Researcher: The target is thiosulfate sulfurtransferase PspE from Clostridiaceae: MGNIRKISGRELRKMLKDRFPPLLIDVRSRRDFRKGHIGGSKNIPIEKFKDTIKKIKPDLNSTIAVYCTCGIKSAEACHILKRMGFKKIYDLGGIDNWHYRLEH

The starting antibody Fv, with heavy (HC) and light (LC) chains each numbered sequentially, is: VH: QVQLVQSGAEVKKPGASVKVSCKVSGYDIKSLYVHWVRQAPGKGLEWMGGFISKDKRAIYAQKFQGRVTMTEDTSTDTAYMELSSLRSEDTAVYYCATIAIRRTSNDDDDPWGRGTLVTVSS VL: QSALTQPPSASGSPGQSVTISCTGTSSDELFFNRVSWYQQHPGKAPKLMIYETSKRPSGVPDRFSGSKSGNTASLTVSGLQAEDEADYYCSSYNNFILADVFGTGTKVTVL

Predicted complex (target, then binder):
């Protein structure tokens, strides 16, 4: 059973430069995503998260990283992923833990 | 000076298996991602899968799931690709290729082997 | 795995420019600006020309350039020379399916 691991913005930035970067998911609203997001993020709002992941069916060995505004929704998303059987789950928490450039 | 030396051409009958080797020199194979790409005569490049040394686990293209096995022997710095239940449409040149796991200014190329022709005919 | 779509051919006269497109079938296929371009001459293994969308390996002339806009990557070959006549393939890593995906290939002819 995979564990959810908390990561810093520095750790996430290093992972994003890897040959096999994580599937990075922003579970905030589309409006928040458009105001600024981490480059390479896929926006899947928490309300649609479970159904969207079930439909996409990512490989269970995919590395997945999740963030939101303050960490509550990202923790919820990570637990959903754990119940689905994903092995490598990382929680950045709130977007304020990211201290590098955002995209719009 | 990473060099990839592949095993020689093979002729196989339908239903057989083939195992192609790829010896890596000039680098420790654990520092590289070795993947396999094939090309049927007159056709494009088709990714088959690769081996993630850190996880000791292969990733396979869905088309080849169940027929392909990719392994590494780190003591000899050799990667292997085995394809089973061969059919005539598996006739192709099989390439191994490498990508550095983390790119630096010194790791800015992705060398390829010369390819191994596998011919499947009755 | 769906292939990335490229035009089957492109041509130009010596000294001119040729641009080859590479388009994913979904918006996620070109994530992380990880598009590579390979050149392949007949009977030879592919050679990396561009990595990470726009970076050139050592020894690749600066007349080869890469870019990306939305779900489309482009390779531009300027100052076209006879030796540039080859097949060109794009590729990208799709982290939804843990797979590399190659483009359909473009044959460049120098007129």
């Amino acid at each position: 059973m995979g564990n959810i691991r908390k990561i810093s913005g520095r750790e996430l930035r290093k992972m994003l430069k890897d040959r096999f970067p994580p599937l990075l998911i922003d579970v905030r609203s589309r409006r928040d995503f458009r105001k600024g997001h981490i480059g390479g993020s896929k926006n899947i709002p928490i309300e649609k998260f479970k159904d969207t992941i079930k439909k996409i069916k990512p490989d269970l060995n995919s590395t997945i990283a999740v963030y939101c505004t303050c960490g509550i929704k990202s923790a919820e998303a990570c637990h959903i992923l754990k119940r689905m059987g994903f092995k490598k789950i990382y929680d950045l928490g709130g977007i304020d833990n990211w201290h590098y450039r955002l995209e719009h | 000076q990473v060099q990839l030396v592949q095993s020689g051409a093979e002729v196989k009958k339908p239903g057989a298996s083939v195992k192609v080797s790829c010896k890596v020199s000039g680098y420790d194979i654990k520092s590289l991602y070795v993947h396999w790409v094939r090309q049927a005569p007159g056709k494009g490049l088709e990714w088959m899968g690769g081996f993630i040394s850190k996880d000791k686990r292969a990733i396979y293209a869905q088309k080849f799931q169940g027929r392909v096995t990719m392994t590494e022997d780190t003591s000899t710095d050799t990667a292997y690709m085995e394809l089973s239940s061969l059919r005539s449409e598996d006739t192709a040149v099989y390439y191994c290729a490498t990508i550095a796991i983390r790119r630096t200014s010194n790791d800015d190329d992705d060398p390829w082997g010369r390819g191994t022709l596998v011919t499947v005919s009755s | 795995q769906s292939a990335l779509t490229q035009p089957p051919s492109a041509s130009g006269s010596p000294g001119q420019s040729v641009t080859i497109s590479c388009t994913g079938t979904s918006s996620d296929e070109l994530f992380f600006n990880r598009v590579s371009w390979y050149q392949q001459h007949p009977g030879k293994a592919p050679k990396l020309m561009i990595y990470e969308t726009s970076k050139r390996p050592s020894g690749v002339p600066d007349r080869f350039s890469g870019s990306k806009s939305g779900n489309t990557a482009s390779l531009t070959v300027s100052g076209l020379q006879a030796e540039d006549e080859a097949d060109y393939y794009c590729s990208s890593y799709n982290n939804f399916i843990l797979a590399d995906v190659f483009g359909t290939g473009t044959k460049v002819t120098v007129l």

Modeller: Every structure and outcome here is a computed prediction, with no lab measurement behind it.

Researcher: After HC Y33N and I101F with LC F32I and F96Y, how well does it bind?

Modeller: Probably far less well than the starting design, which stays the baseline. Originally, HC Y33 rests against target R19 and F20, and LC F96 against target I56. Backbone hydrogen bonds join HC I101 to target R19 and LC F96 to target D59, while LC F32 has no consistent contact. The candidate cannot be placed reliably, and no single mutation can be blamed.

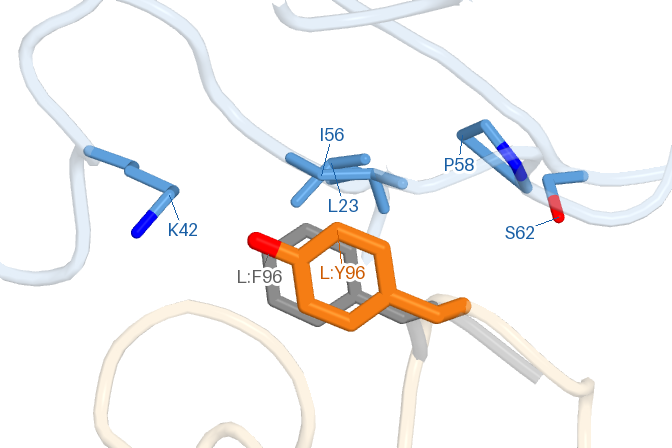
LC F96Y beside target L23, K42, I56, P58 and S62, with the old side chain gray, the new one orange and target residues blue. Dashes in these pictures mark polar contacts in a single prediction; only those that persist from model to model count as bonds in the text.

Researcher: Tighter or looser binding after HC I101T?

Modeller: Neither, by prediction, so the baseline stands. Threonine keeps the backbone hydrogen bond to target R19, plausibly because that bond needs no particular side chain. LC R34 loses its bond to the target K17 backbone at no apparent cost.

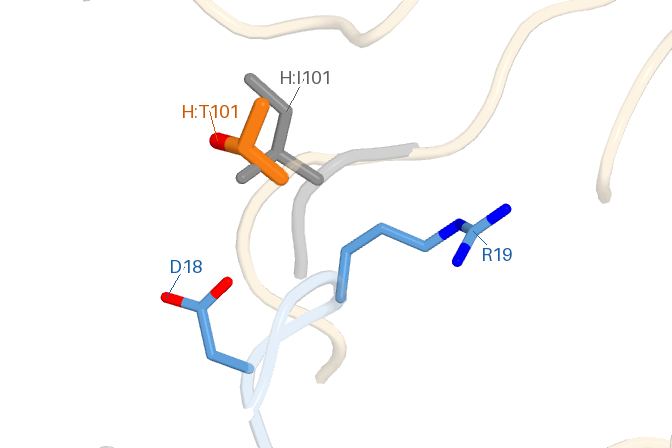
HC I101T with target D18 and R19.

Researcher: Do HC A100P and LC F32M give the target a stronger partner?

Modeller: Yes, a stronger predicted partner, and this becomes the baseline. HC position 100 only grazes target R19 before and after, and neither residue at LC 32 holds a contact in this comparison. Proline might stiffen the HC loop, but the contacts don't explain the gain.

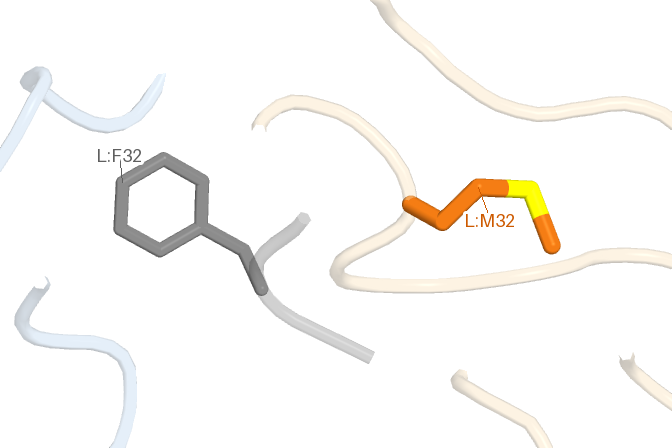
LC F32M, with the old binder laid onto the new pose and no target residue close enough to draw.

Researcher: How would LC F31S and N95P change the interaction?

Modeller: They are expected to strengthen it, and both carry forward. Neither residue at LC 31 engages the target consistently. LC P95 gives up the asparagine's hydrogen bonds to the backbone of target P21 and P22, but still lies against target L23 and bonds through its backbone to target S62. LC R34 also loses touch with target P21. A more rigid loop may outweigh these losses, though the two mutations aren't separated.

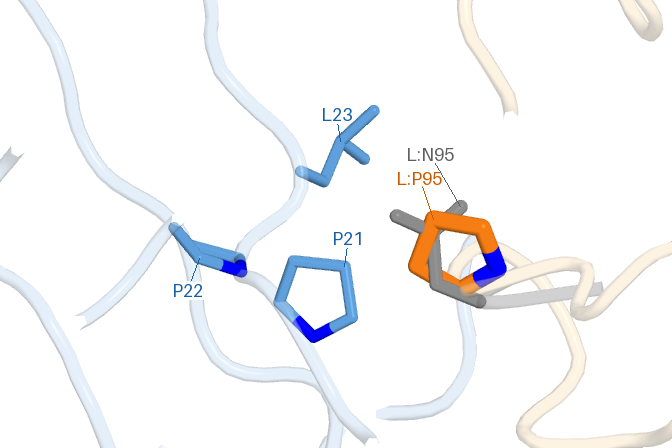
LC N95P with target P21, P22 and L23.

Researcher: How well does it bind with HC I99V and I101E plus LC M32I and F96P?

Modeller: Probably much less well, so we keep the baseline. There, HC I99 meets target R19, HC I101 meets target R19 and F20, and LC M32 now reaches target K42. LC F96 covers target L23, K42, I56 and P58 and bonds to the target D59 backbone. The candidate has no dependable placement. Proline lacks both the aromatic ring and the backbone NH, making it a suspect, but one of four.

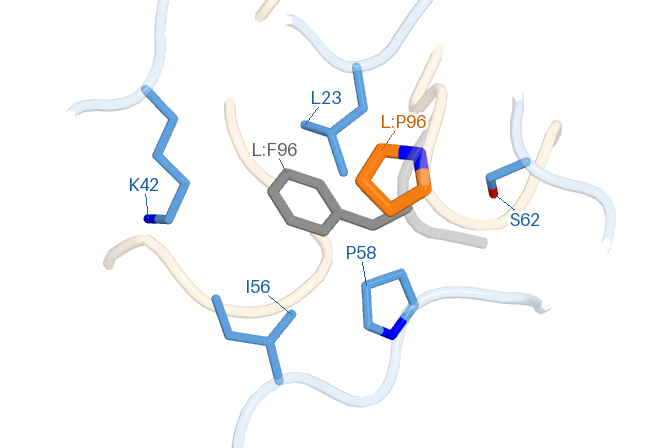
LC F96P laid onto the earlier design's pose, with target L23, K42, I56, P58 and S62.

Researcher: Is binding tighter or looser with LC R34Y?

Modeller: Looser in the prediction, and it is dropped. Arginine hydrogen-bonds to the backbone of target L16 and D18, whereas tyrosine simply leans on target P21. LC Y93 gains contact with target R19, evidently not enough. Arginine's long reach and multiple donors likely suit the exposed carbonyls where this target helix ends.

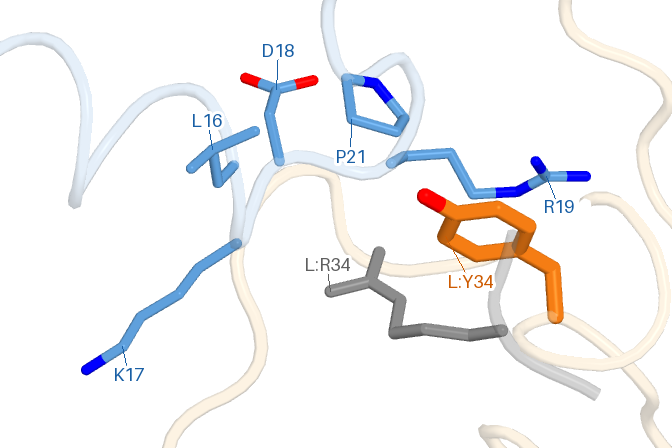
LC R34Y with target L16, K17, D18, R19 and P21.

Researcher: Would HC Y33F with LC R34H make a stronger partner?

Modeller: No, a far weaker one is predicted, and neither stays. HC F33 still sits against target R19 and F20, while LC H34 keeps the bond to target L16 but loses the one to D18. That fits a preference for arginine, although the missing HC tyrosine hydroxyl could matter too.

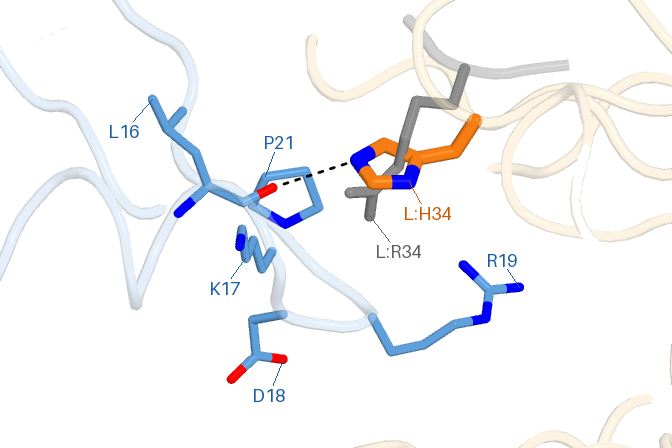
LC R34H with target L16, K17, D18, R19 and P21.

Researcher: What would HC I99L do to the interaction?

Modeller: It would likely weaken it, so the baseline is unchanged. Both isomers lie against target R19, and LC R34 even adds contact with target K17. The contacts offer no clear reason for the decline.

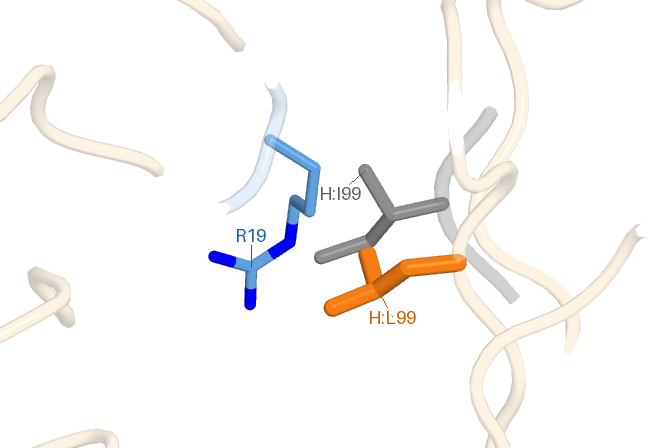
HC I99L with target R19.

Researcher: After LC I97F, how well does it bind?

Modeller: Probably better than before, making this the baseline. Isoleucine only brushes target D59, while phenylalanine settles against target P58. Aromatic faces pair well with proline rings, which may explain the gain.

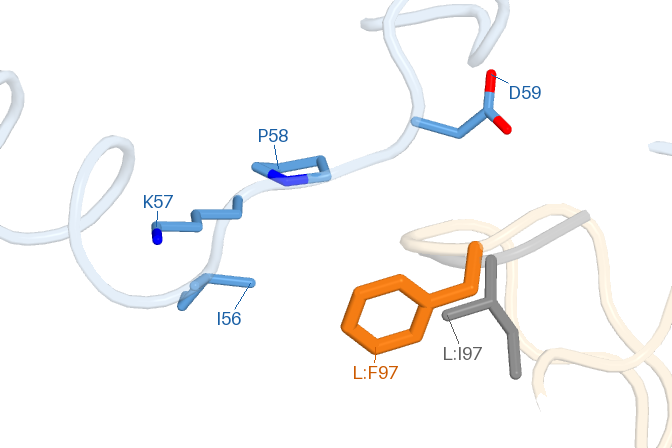
LC I97F with target I56, K57, P58 and D59.

Researcher: Tighter or looser after HC I99L and R102E with LC E29V and L98R?

Modeller: Tighter, as modelled, and all four carry forward. LC R98 keeps leucine's contacts with target N61 and S62 and forms a salt bridge with target D59. LC V29 finds target I44, a hydrophobic match where glutamate had no lasting contact. HC L99 stays on target R19, and HC position 102 remains unengaged.

Elsewhere, HC I52 gains target F20, LC L30 gains target I56, and the LC S31 backbone bonds to target K42. HC Y33 leaves target R19, and two salt bridges go: HC D55 to target K88 and LC D28 to target K42. The credit can't be divided, and HC I99L, unfavorable alone earlier, may just be a passenger.

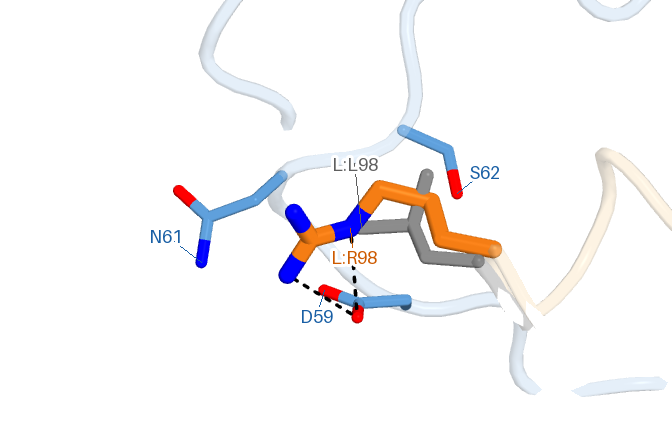
LC L98R with target D59, N61 and S62.

Researcher: Does the target get a stronger partner from HC Y33N and LC F96K?

Modeller: No, a much weaker one by prediction, so both are discarded. HC N33 hardly reaches target F20, which the tyrosine rested on. LC K96 keeps neither phenylalanine's contacts with target L23, I56 and P58 nor its backbone bonds to target D59 and S62, and the binder docks differently. Polar side chains seem ill suited to these hydrophobic surfaces, though either mutation could be responsible.

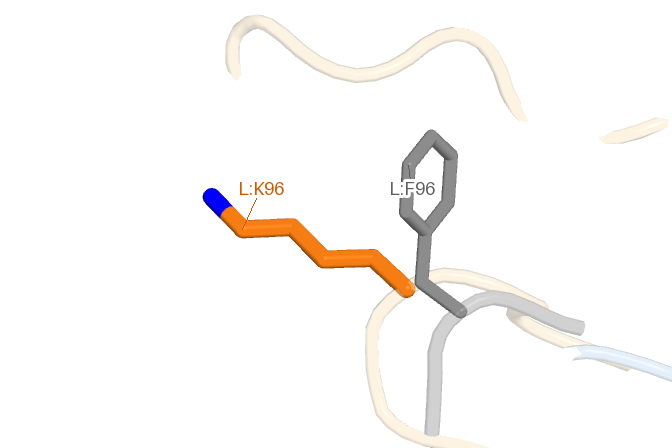
LC F96K, with the old binder laid onto the new pose and no target residue near enough to draw.

Researcher: How would HC I52P and L99M with LC S31F and R34Y change the interaction?

Modeller: They are predicted to weaken it greatly, and the baseline holds. HC P52 and M99 retain contact with target F20 and R19, respectively. LC F31 trades serine's hydrogen bonds to target K42 for contact with target L23 and K42. LC Y34 only skims target L16, losing arginine's hold on target D18 and P21. LC V29 and L30 also leave target I44 and I56. LC R34Y was unfavorable alone, so it probably contributes.

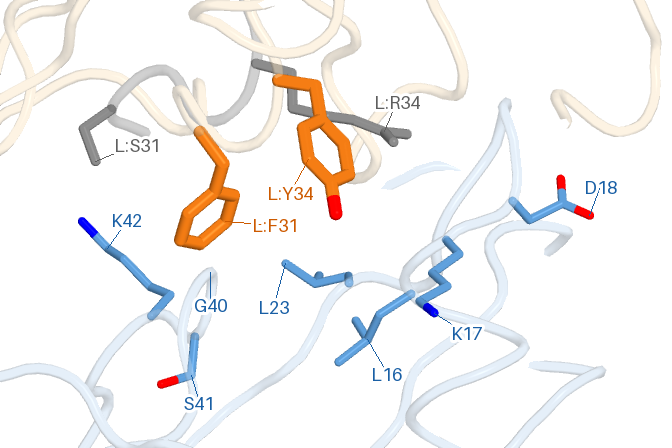
LC R34Y and S31F with target L16, K17, D18, L23, G40, S41 and K42.

Researcher: How well does it bind after HC I101Y?

Modeller: Probably better, and it becomes the baseline. By now isoleucine has only a glancing contact with target R19. Tyrosine restores the backbone hydrogen bond there and rests against target F20, while HC R57 is no longer near the like-charged target K88. Since threonine kept that bond earlier without a gain, the ring's contact with target F20 may be what helps.

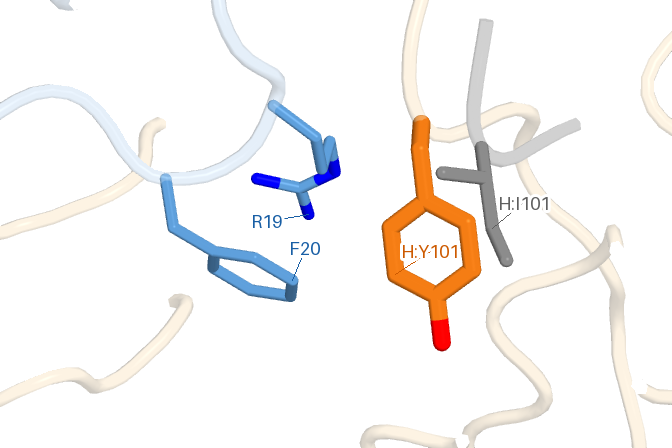
HC I101Y with target R19 and F20.

Researcher: Does LC P95F bind tighter or looser?

Modeller: Much looser, according to the prediction, so proline stays. Phenylalanine touches target P21 as well as L23, but the backbone bond to target S62 disappears, as does LC N33's bond to target G40. LC F96 gains target K42, and LC R34 bonds to the target R19 backbone while nearing its positive charge. Asparagine and proline both kept the target S62 bond, suggesting the bulky ring displaces the loop.

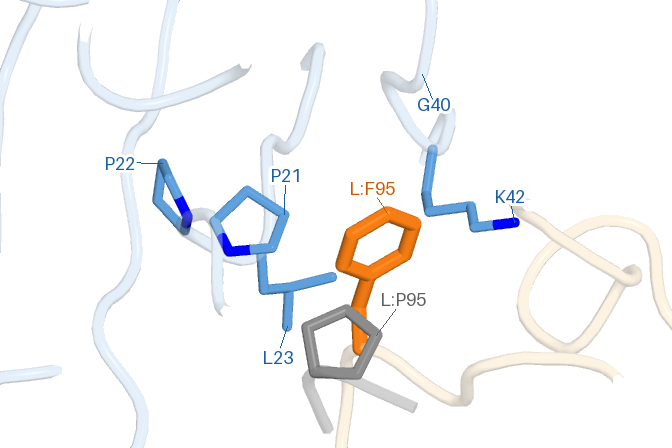
LC P95F with target P21, P22, L23, G40 and K42.

Researcher: Do HC R57E and LC D100T give the target a stronger partner?

Modeller: No, a weaker predicted one, and neither is kept. HC E57 hydrogen-bonds to target N61, which arginine scarcely reached, and LC R34 regains its bond to target L16. However, LC T100 loses aspartate's salt bridge to target R19. HC Y101's bond to that residue also goes, along with HC I52's contact with target F20 and LC V29's with target I44. The lost charge pair is a plausible cause, but isn't isolated.

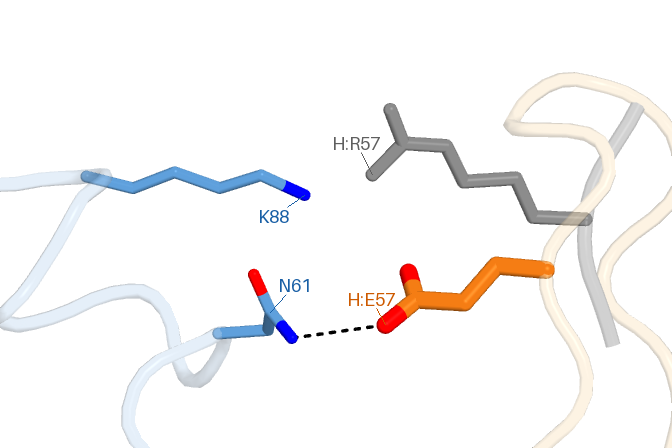
HC R57E with target N61 and K88.

Researcher: Which design is best overall?

Modeller: The candidate that added HC I101Y, predicted to bind far better than the start, with a confidently modelled interface. It carries HC I99L, A100P, I101Y and R102E, and LC E29V, F31S, F32M, N95P, I97F and L98R: VH: QVQLVQSGAEVKKPGASVKVSCKVSGYDIKSLYVHWVRQAPGKGLEWMGGFISKDKRAIYAQKFQGRVTMTEDTSTDTAYMELSSLRSEDTAVYYCATLPYERTSNDDDDPWGRGTLVTVSS VL: QSALTQPPSASGSPGQSVTISCTGTSSDVLSMNRVSWYQQHPGKAPKLMIYETSKRPSGVPDRFSGSKSGNTASLTVSGLQAEDEADYYCSSYNPFFRADVFGTGTKVTVL

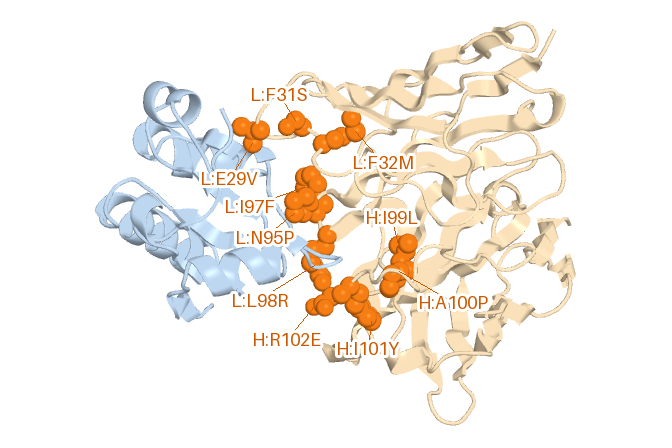
The final complex, with the target pale blue, the binder pale orange and side chains that differ from the start as orange spheres.

Researcher: What does this target want from a binder?

Modeller: Around target R19, F20 and P21, the predictions favor aromatics at HC 33, HC 101 and LC 93, with aliphatic support at HC 52 and 99. They favor aspartate at LC 100 opposite target R19, and arginine at LC 34 to reach the target D18 backbone.

Across target L23, I56 and P58, they favor a compact LC P95 followed by phenylalanines at LC 96 and 97. The best design also sets LC R98 against target D59, hydrophobic LC V29 and L30 against target I44 and I56, and small polar LC S31 and N33 beside target K42 and G40, though none of these was varied alone.

The clearest things to avoid are tyrosine at LC 34 and a bulky ring at LC 95. Replacing HC Y33, LC F96 or LC D100 also fares poorly in the predictions, but that evidence comes only from combined mutations.